User: The target is a RelE/ParE family toxin from a Caulobacter type II toxin-antitoxin system.

Target sequence: MQRRPRGFFKSSARPDPSTVPPRFVTTAKAEADLRDIFRQVVSDNGLSAASSVLRRLEAALPNLAAFPHLGRATRRGARVHSVKPWIIVYRPISGGVEVLRVLDGRRDLDALIGKKT

Starting nanobody, numbered sequentially: QVQLVESGGGLVQAGGSLRLSCAVSGRTSRFYSVGWFRQAPGKEREFVAGIRWSDGSAYVADSAKGRFTISRDNAKNSVYLQMDSLKPEDTALYYCAAERKSPDGSSDDDNYEVYWGQGTQVTVSS

A model of the two together, with the target as the first chain:
């Protein structure tokens, strides 16, 4: 919201109504995970399939930023959210989420993060 | 417990307007966010709009910005989604959702639950 002029608006007695949009940040590991997923899907199913998978994973991130508790809590303080067959591992932060990993949901979930019951 | 009941869905022509309602029943203390998600056939569920319950701050997904407005009525325990300039791409099942902090904080890191309504269908014809 950096280009909108504010000077002609009502009163400055109230706080500026600009809301910080929900945001997400990704760790270097999560970015590497996404690149590895893209390469693997290209190899297995072609570029169009890989683009579709990445689009689906990236579309989930604003959802998590807006509702940080959508995923299931784990014992290690992280939360997990499924975009089948992938699992986004993240934690809530001020104003959004931090994405920690993107993993294969059938292979790695129980071993890496533990389940909360 | 908390129950969420959506209403107001229907069939509308492109360019038209529709207002969805989410009636919240049960205990509403400790709500963090209440809002709307949608899911079209063959697509992932996506966030549409939400309100922070404590201060009424609203936020809307980019796909709906400028066309949809979320509001609430505390007296009626209801949240509304005003949808204007509707497009066929807005056709979906719309769900109300609420994040609520558990009354007992015995959980280690997180003590929130998310409640979902059954959904209300919006169909936008061209």

Reply: All structures and binding changes here are computed predictions, not observations.

User: The first candidate carries A98->K, S107->Y and V114->M in CDR3. A98 grazes target F67, S107 has no stable contact, and V114 rests against target H69 and L70. What happens?

Reply: It is a poorer predicted binder, so the starting design stays. K98 finds no partner, Y107 reaches target H69 and P92, and M114 adds target F67. However, the pose shifts, costing binder Y32 its contact with target H69 and binder Y59 its hydrogen bond to target A66. The added bulk may displace the nanobody.

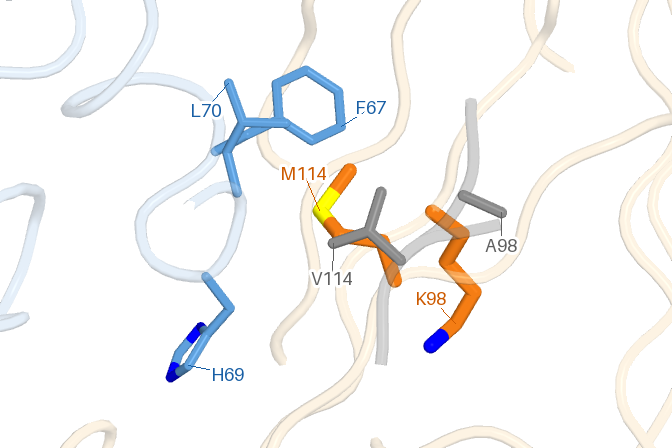
V114->M and A98->K near target F67, H69 and L70, with old side chains gray, new ones orange and target residues blue. The close-ups each come from a single predicted structure, whose polar contacts are dashed; the text follows the consensus of the predictions, so the two can differ.

User: What about S33->T in CDR1 with S102->L in CDR3? S33 lies against target F67, while S102 has no lasting contact.

Reply: This pair is expected to help, and it becomes the best design so far. T33 keeps F67 and hydrogen-bonds to the backbone of target A66, while L102 makes no steady contact. Threonine's extra methyl may orient its hydroxyl, though neither mutation is tested alone.

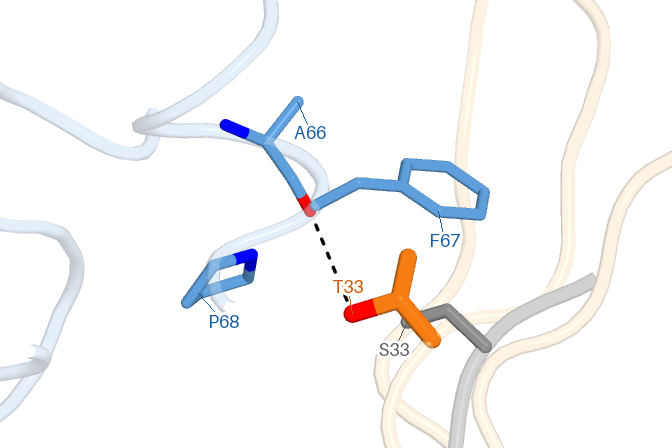
S33->T beside target A66, F67 and P68.

User: Next come V34->G in CDR1, and G56->I and Y59->V in CDR2. V34 brushes target F67, G56 brushes target P17, and Y59 lies against target P21 and P22.

Reply: The result is a poorer predicted binder and is set aside. G34 still grazes F67, I56 has no partner, and V59 meets target P22 and A66. The pose moves, and the framework loses hydrogen bonds to target N63. Valine may cover the prolines less well than an aromatic ring does.

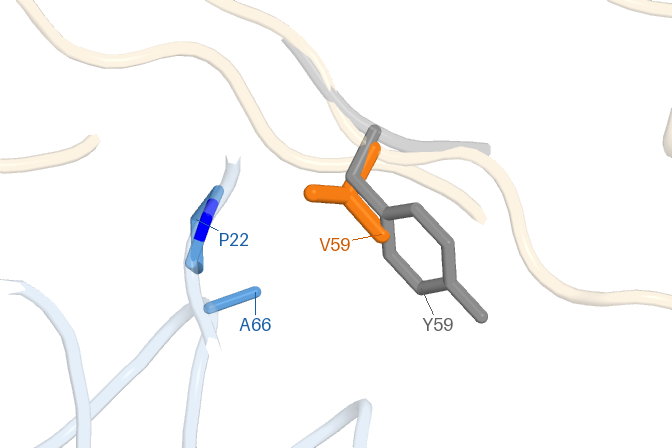
Y59->V near target P22 and A66, with the old binder laid onto the new pose.

User: How do S107->D and V114->I fare in CDR3? S107 has no regular partner, and V114 now touches target L70.

Reply: They are expected to hurt and are not kept. D107 makes no stable contact, and I114 trades L70 for target H69. That small exchange does not clearly explain the loss.

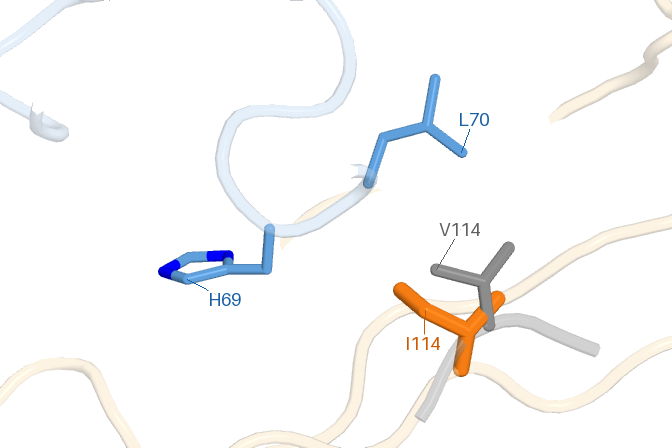
V114->I near target H69 and L70.

User: And A58->P in CDR2 with Y112->L in CDR3? A58 touches target S18 and forms a backbone hydrogen bond with target P17. Y112 rests on target H69.

Reply: This candidate is a much poorer predicted binder and is dropped. P58 only grazes target T19, and both L112 and binder Y32 are off H69. Proline lacks a backbone NH to donate and leucine lacks a ring to lay against histidine, so either could be responsible.

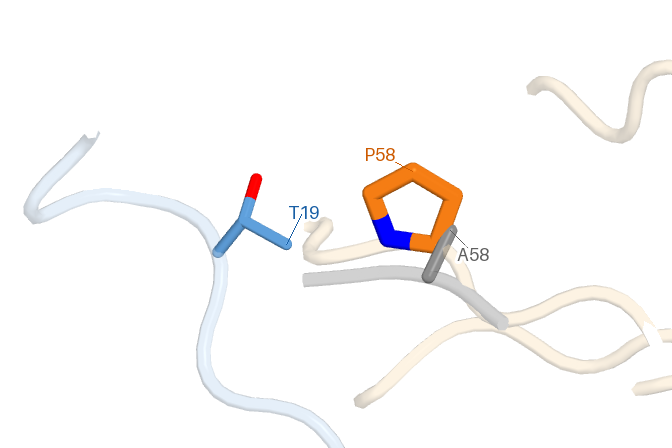
A58->P near target T19, with the old binder laid onto the new pose.

User: Consider E99->L and N111->G in CDR3. E99 contacts target F67 and H69, hydrogen-bonding to both the backbone and side chain of H69. N111 has no persistent contact.

Reply: These are expected to hurt badly, so the best design so far stands. No reliable binding arrangement emerges. Leucine cannot make glutamate's side-chain hydrogen bonds, a plausible cause, although glycine may also loosen the loop.

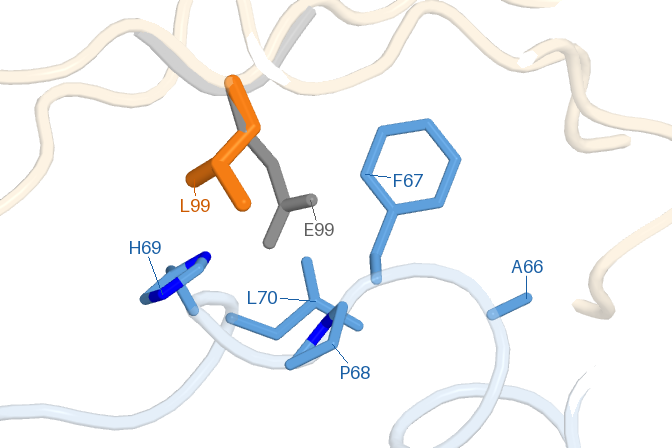
E99->L laid onto the earlier pose, near target A66, F67, P68, H69 and L70.

User: What of G56->P in CDR2 with N111->S in CDR3? G56 just reaches target P17, and N111 has no steady partner.

Reply: That makes a poorer predicted binder, which is not kept. The contacts at both positions are unchanged. Binder R52 gains a hydrogen bond to target A66, while binder V114 loses target L70. Altered loop shape is possible, but the contacts give no clear cause.

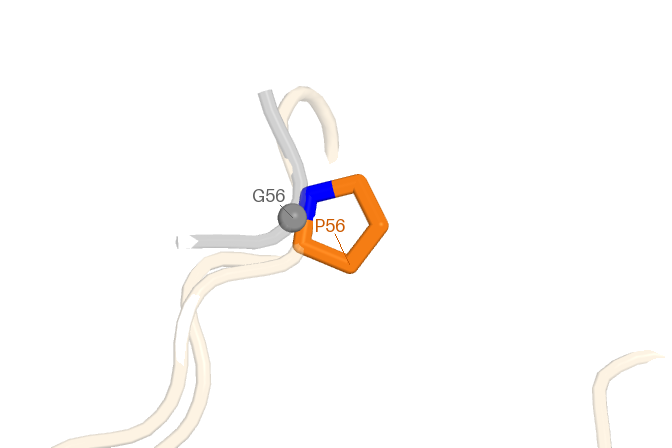
G56->P, with no target residue close enough to draw.

User: Suppose CDR3 takes E99->I and V114->I. E99 touches target F67 and hydrogen-bonds to target H69, and V114 touches target L70.

Reply: The pair is expected to hurt greatly and is discarded. The nanobody has no dependable placement. V114->I still allowed one when paired with S107->D, so suspicion falls on losing the glutamate.

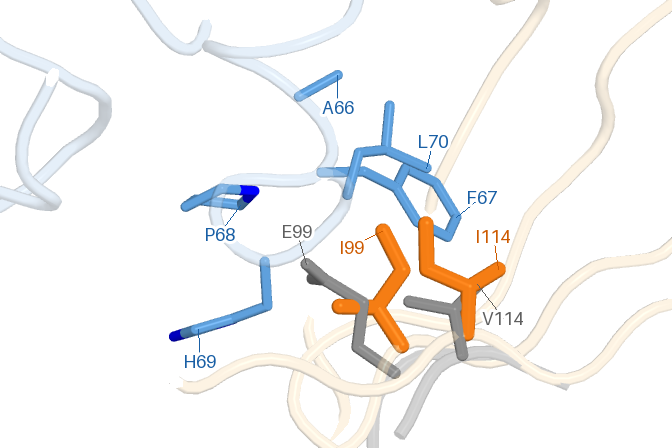
E99->I and V114->I laid onto the earlier pose, near target A66, F67, P68, H69 and L70.

User: How about V34->L in CDR1, with S57->L and A58->S in CDR2? V34 skims target F67, S57 skims target P17, and A58 has its backbone bond to P17 and touches target S18.

Reply: It is a poorer predicted binder and goes no further. L34 still skims F67, L57 meets target V20, and S58 touches target T19. The backbones of S58 and binder V60 both bond to V20. CDR2 seems to grip a different stretch of this target loop, but the added contacts do not explain the decline.

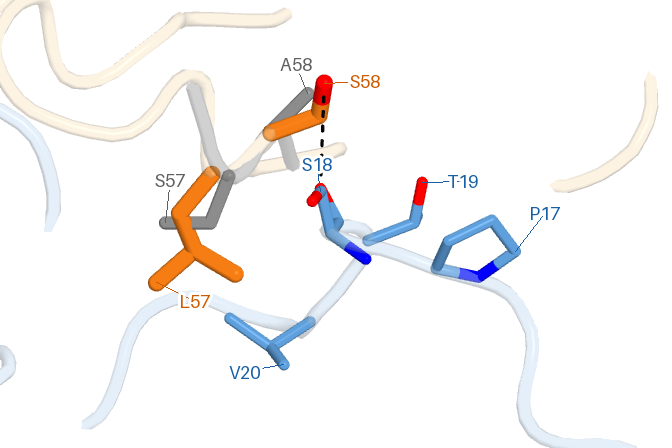
A58->S and S57->L beside target P17, S18, T19 and V20.

User: Now take T33->F, Y59->M and Y112->N, one in each CDR. T33 bonds to target A66 and touches target F67, Y59 covers target P21 and P22, and Y112 meets target H69.

Reply: A far poorer predicted binder results, and it is not adopted. Its position on the target is uncertain. Removing the hydroxyl at 33 and both tyrosine rings probably disturbs several supports at once, so none can be singled out.

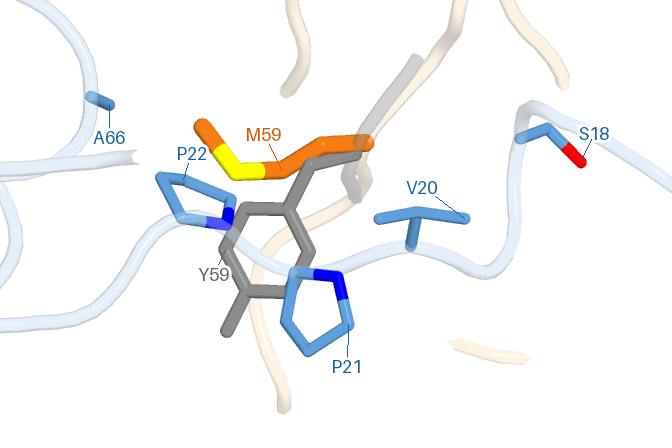
Y59->M laid onto the earlier pose, near target S18, V20, P21, P22 and A66.

User: What about Y32->H in CDR1, with E99->Y and Y112->D in CDR3? All three original residues contact target H69. Y32 also touches target P68, and E99 target F67.

Reply: They are expected to hurt severely and are left behind. No trustworthy complex is predicted, likely because so much around H69 changes together. Aspartate at 112 evidently does not make up for the carboxylate removed from 99 here.

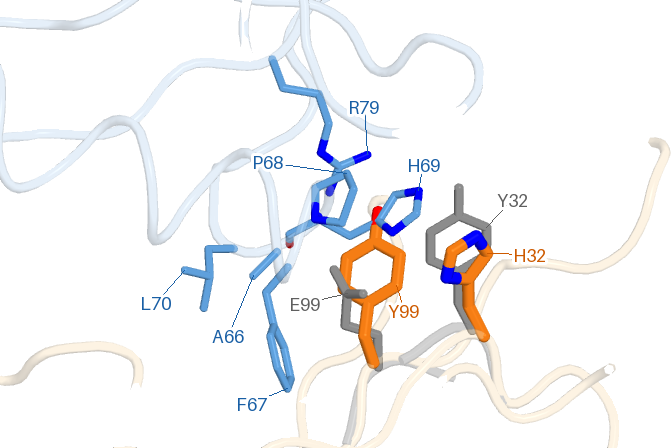
E99->Y and Y32->H laid onto the earlier pose, near target A66, F67, P68, H69, L70 and R79.

User: Another combines T33->F, S57->Y and E99->L, again one per CDR. T33 bonds to target A66 and E99 to target H69, both touch target F67, and S57 grazes target P17.

Reply: This is a much poorer predicted binder, and nothing carries forward. The nanobody finds no convincing fit. Although target F67 is hydrophobic, the nearby backbone offers hydrogen bonds that phenylalanine and leucine side chains cannot make, which may explain the result.

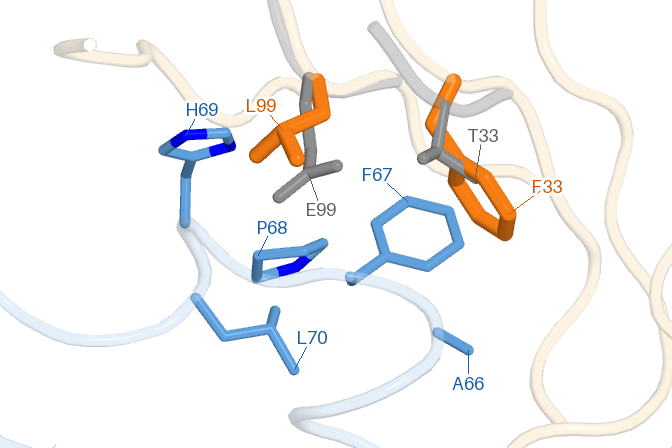
E99->L and T33->F laid onto the earlier pose, near target A66, F67, P68, H69 and L70.

User: And G35->V in CDR1 with E99->V in CDR3? G35 lightly contacts target F67, while E99 touches it and bonds to target H69.

Reply: These are expected to hurt considerably and are dropped. Again the placement is unreliable, as with every replacement of E99. That points to its hydrogen bonds, though it never changes alone and V35 might also crowd F67.

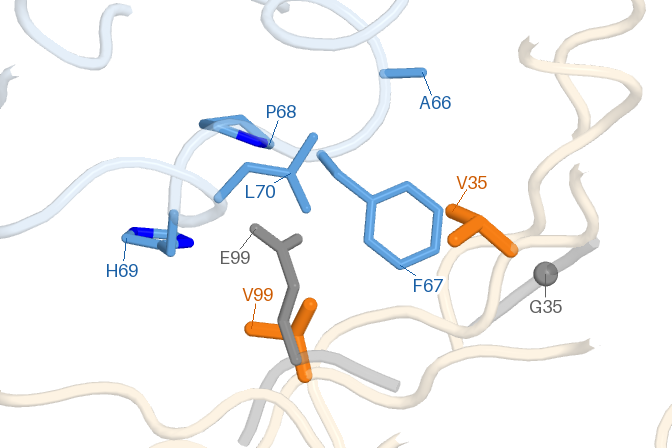
E99->V and G35->V laid onto the earlier pose, near target A66, F67, P68, H69 and L70.

User: What happens with R100->Y, S107->D and V114->I in CDR3? R100 and S107 have no stable target contacts, and V114 touches target L70.

Reply: The candidate is a better predicted binder and becomes the best design so far. Y100 and D107 make no steady contacts, but I114 meets target F67 and H69. Binder D110 gains a salt bridge and a backbone hydrogen bond to target R79, and binder Y59 reaches target P62, although the framework's hydrogen bonds to target N63 disappear. The other two mutations were predicted to hurt without R100->Y, so it makes the difference in this combination, perhaps by reshaping CDR3 or freeing D110 from a nearby positive charge.

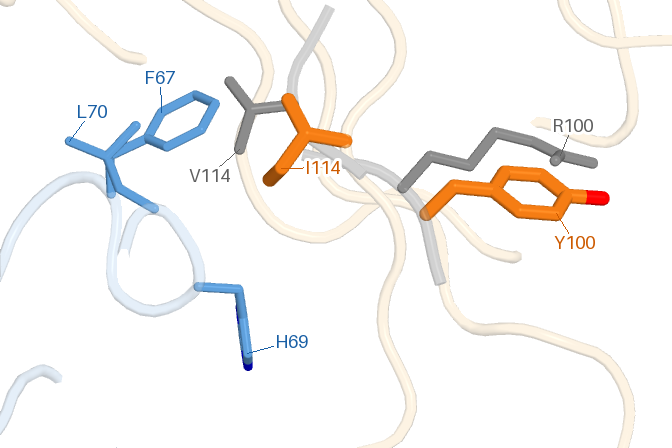
V114->I and R100->Y, with target F67, H69 and L70.

User: From there, how do Y32->W and T33->Y fare in CDR1? Y32 lies against target P68 and H69, and T33 bonds to target A66 and touches target F67.

Reply: They are expected to hurt substantially and are not kept. W32 only brushes H69, while Y33 contacts A66, F67 and P68 without the hydrogen bond. Binder E44 forms a salt bridge with target R56 and binder F47 bonds to target N63. However, binder Y59 loses target P62 and A66, and binder D110 loses its backbone bond to target R79. The larger rings probably crowd this patch.

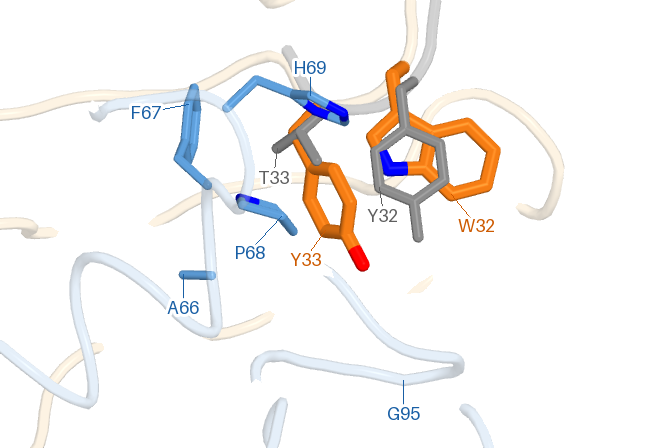
T33->Y and Y32->W near target A66, F67, P68, H69 and G95.

User: Which design is best overall, and what does this target want?

Reply: The best carries S33->T, R100->Y, S102->L, S107->D and V114->I. It is a far better predicted binder than the start, with a confidently modelled interface.

Final sequence: QVQLVESGGGLVQAGGSLRLSCAVSGRTSRFYTVGWFRQAPGKEREFVAGIRWSDGSAYVADSAKGRFTISRDNAKNSVYLQMDSLKPEDTALYYCAAEYKLPDGSDDDDNYEIYWGQGTQVTVSS

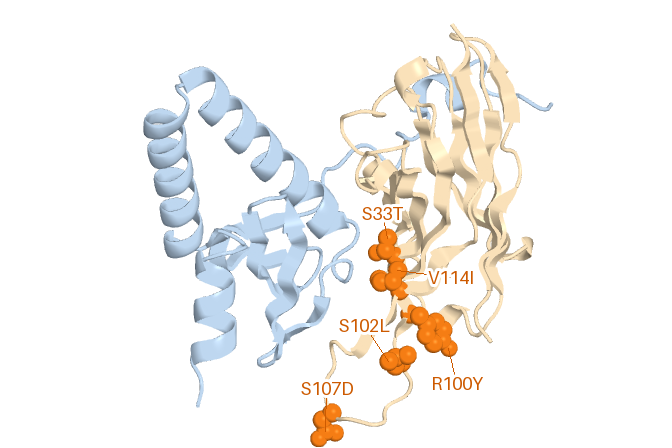
The final complex, with the target pale blue, the binder pale orange and side chains that differ from the start as orange spheres.

The predictions favor a binder that surrounds target A66 to L70 with both hydrogen bonds and nonpolar contacts. At target H69, they favor glutamate at binder position 99, flanked by tyrosines at 32 and 112. Small, hydroxyl-bearing T33 suits the backbone of target A66. Hydrophobic binder residues F37, F47, A97, I114 and W116 cover target F67 and L70 between them. Further out, binder Y59 lies against target P21, P22 and P62, and acidic D110 pairs with target R79, in a design where Y100 accompanies D107 and I114.

The predictions argue against hydrophobic or aromatic replacements for E99, large rings at 33, loss of the contacting tyrosines and prolines at 56 or 58, though all of these appear only alongside other mutations. Extra contacts alone do not ensure better predicted binding, especially when they displace existing ones.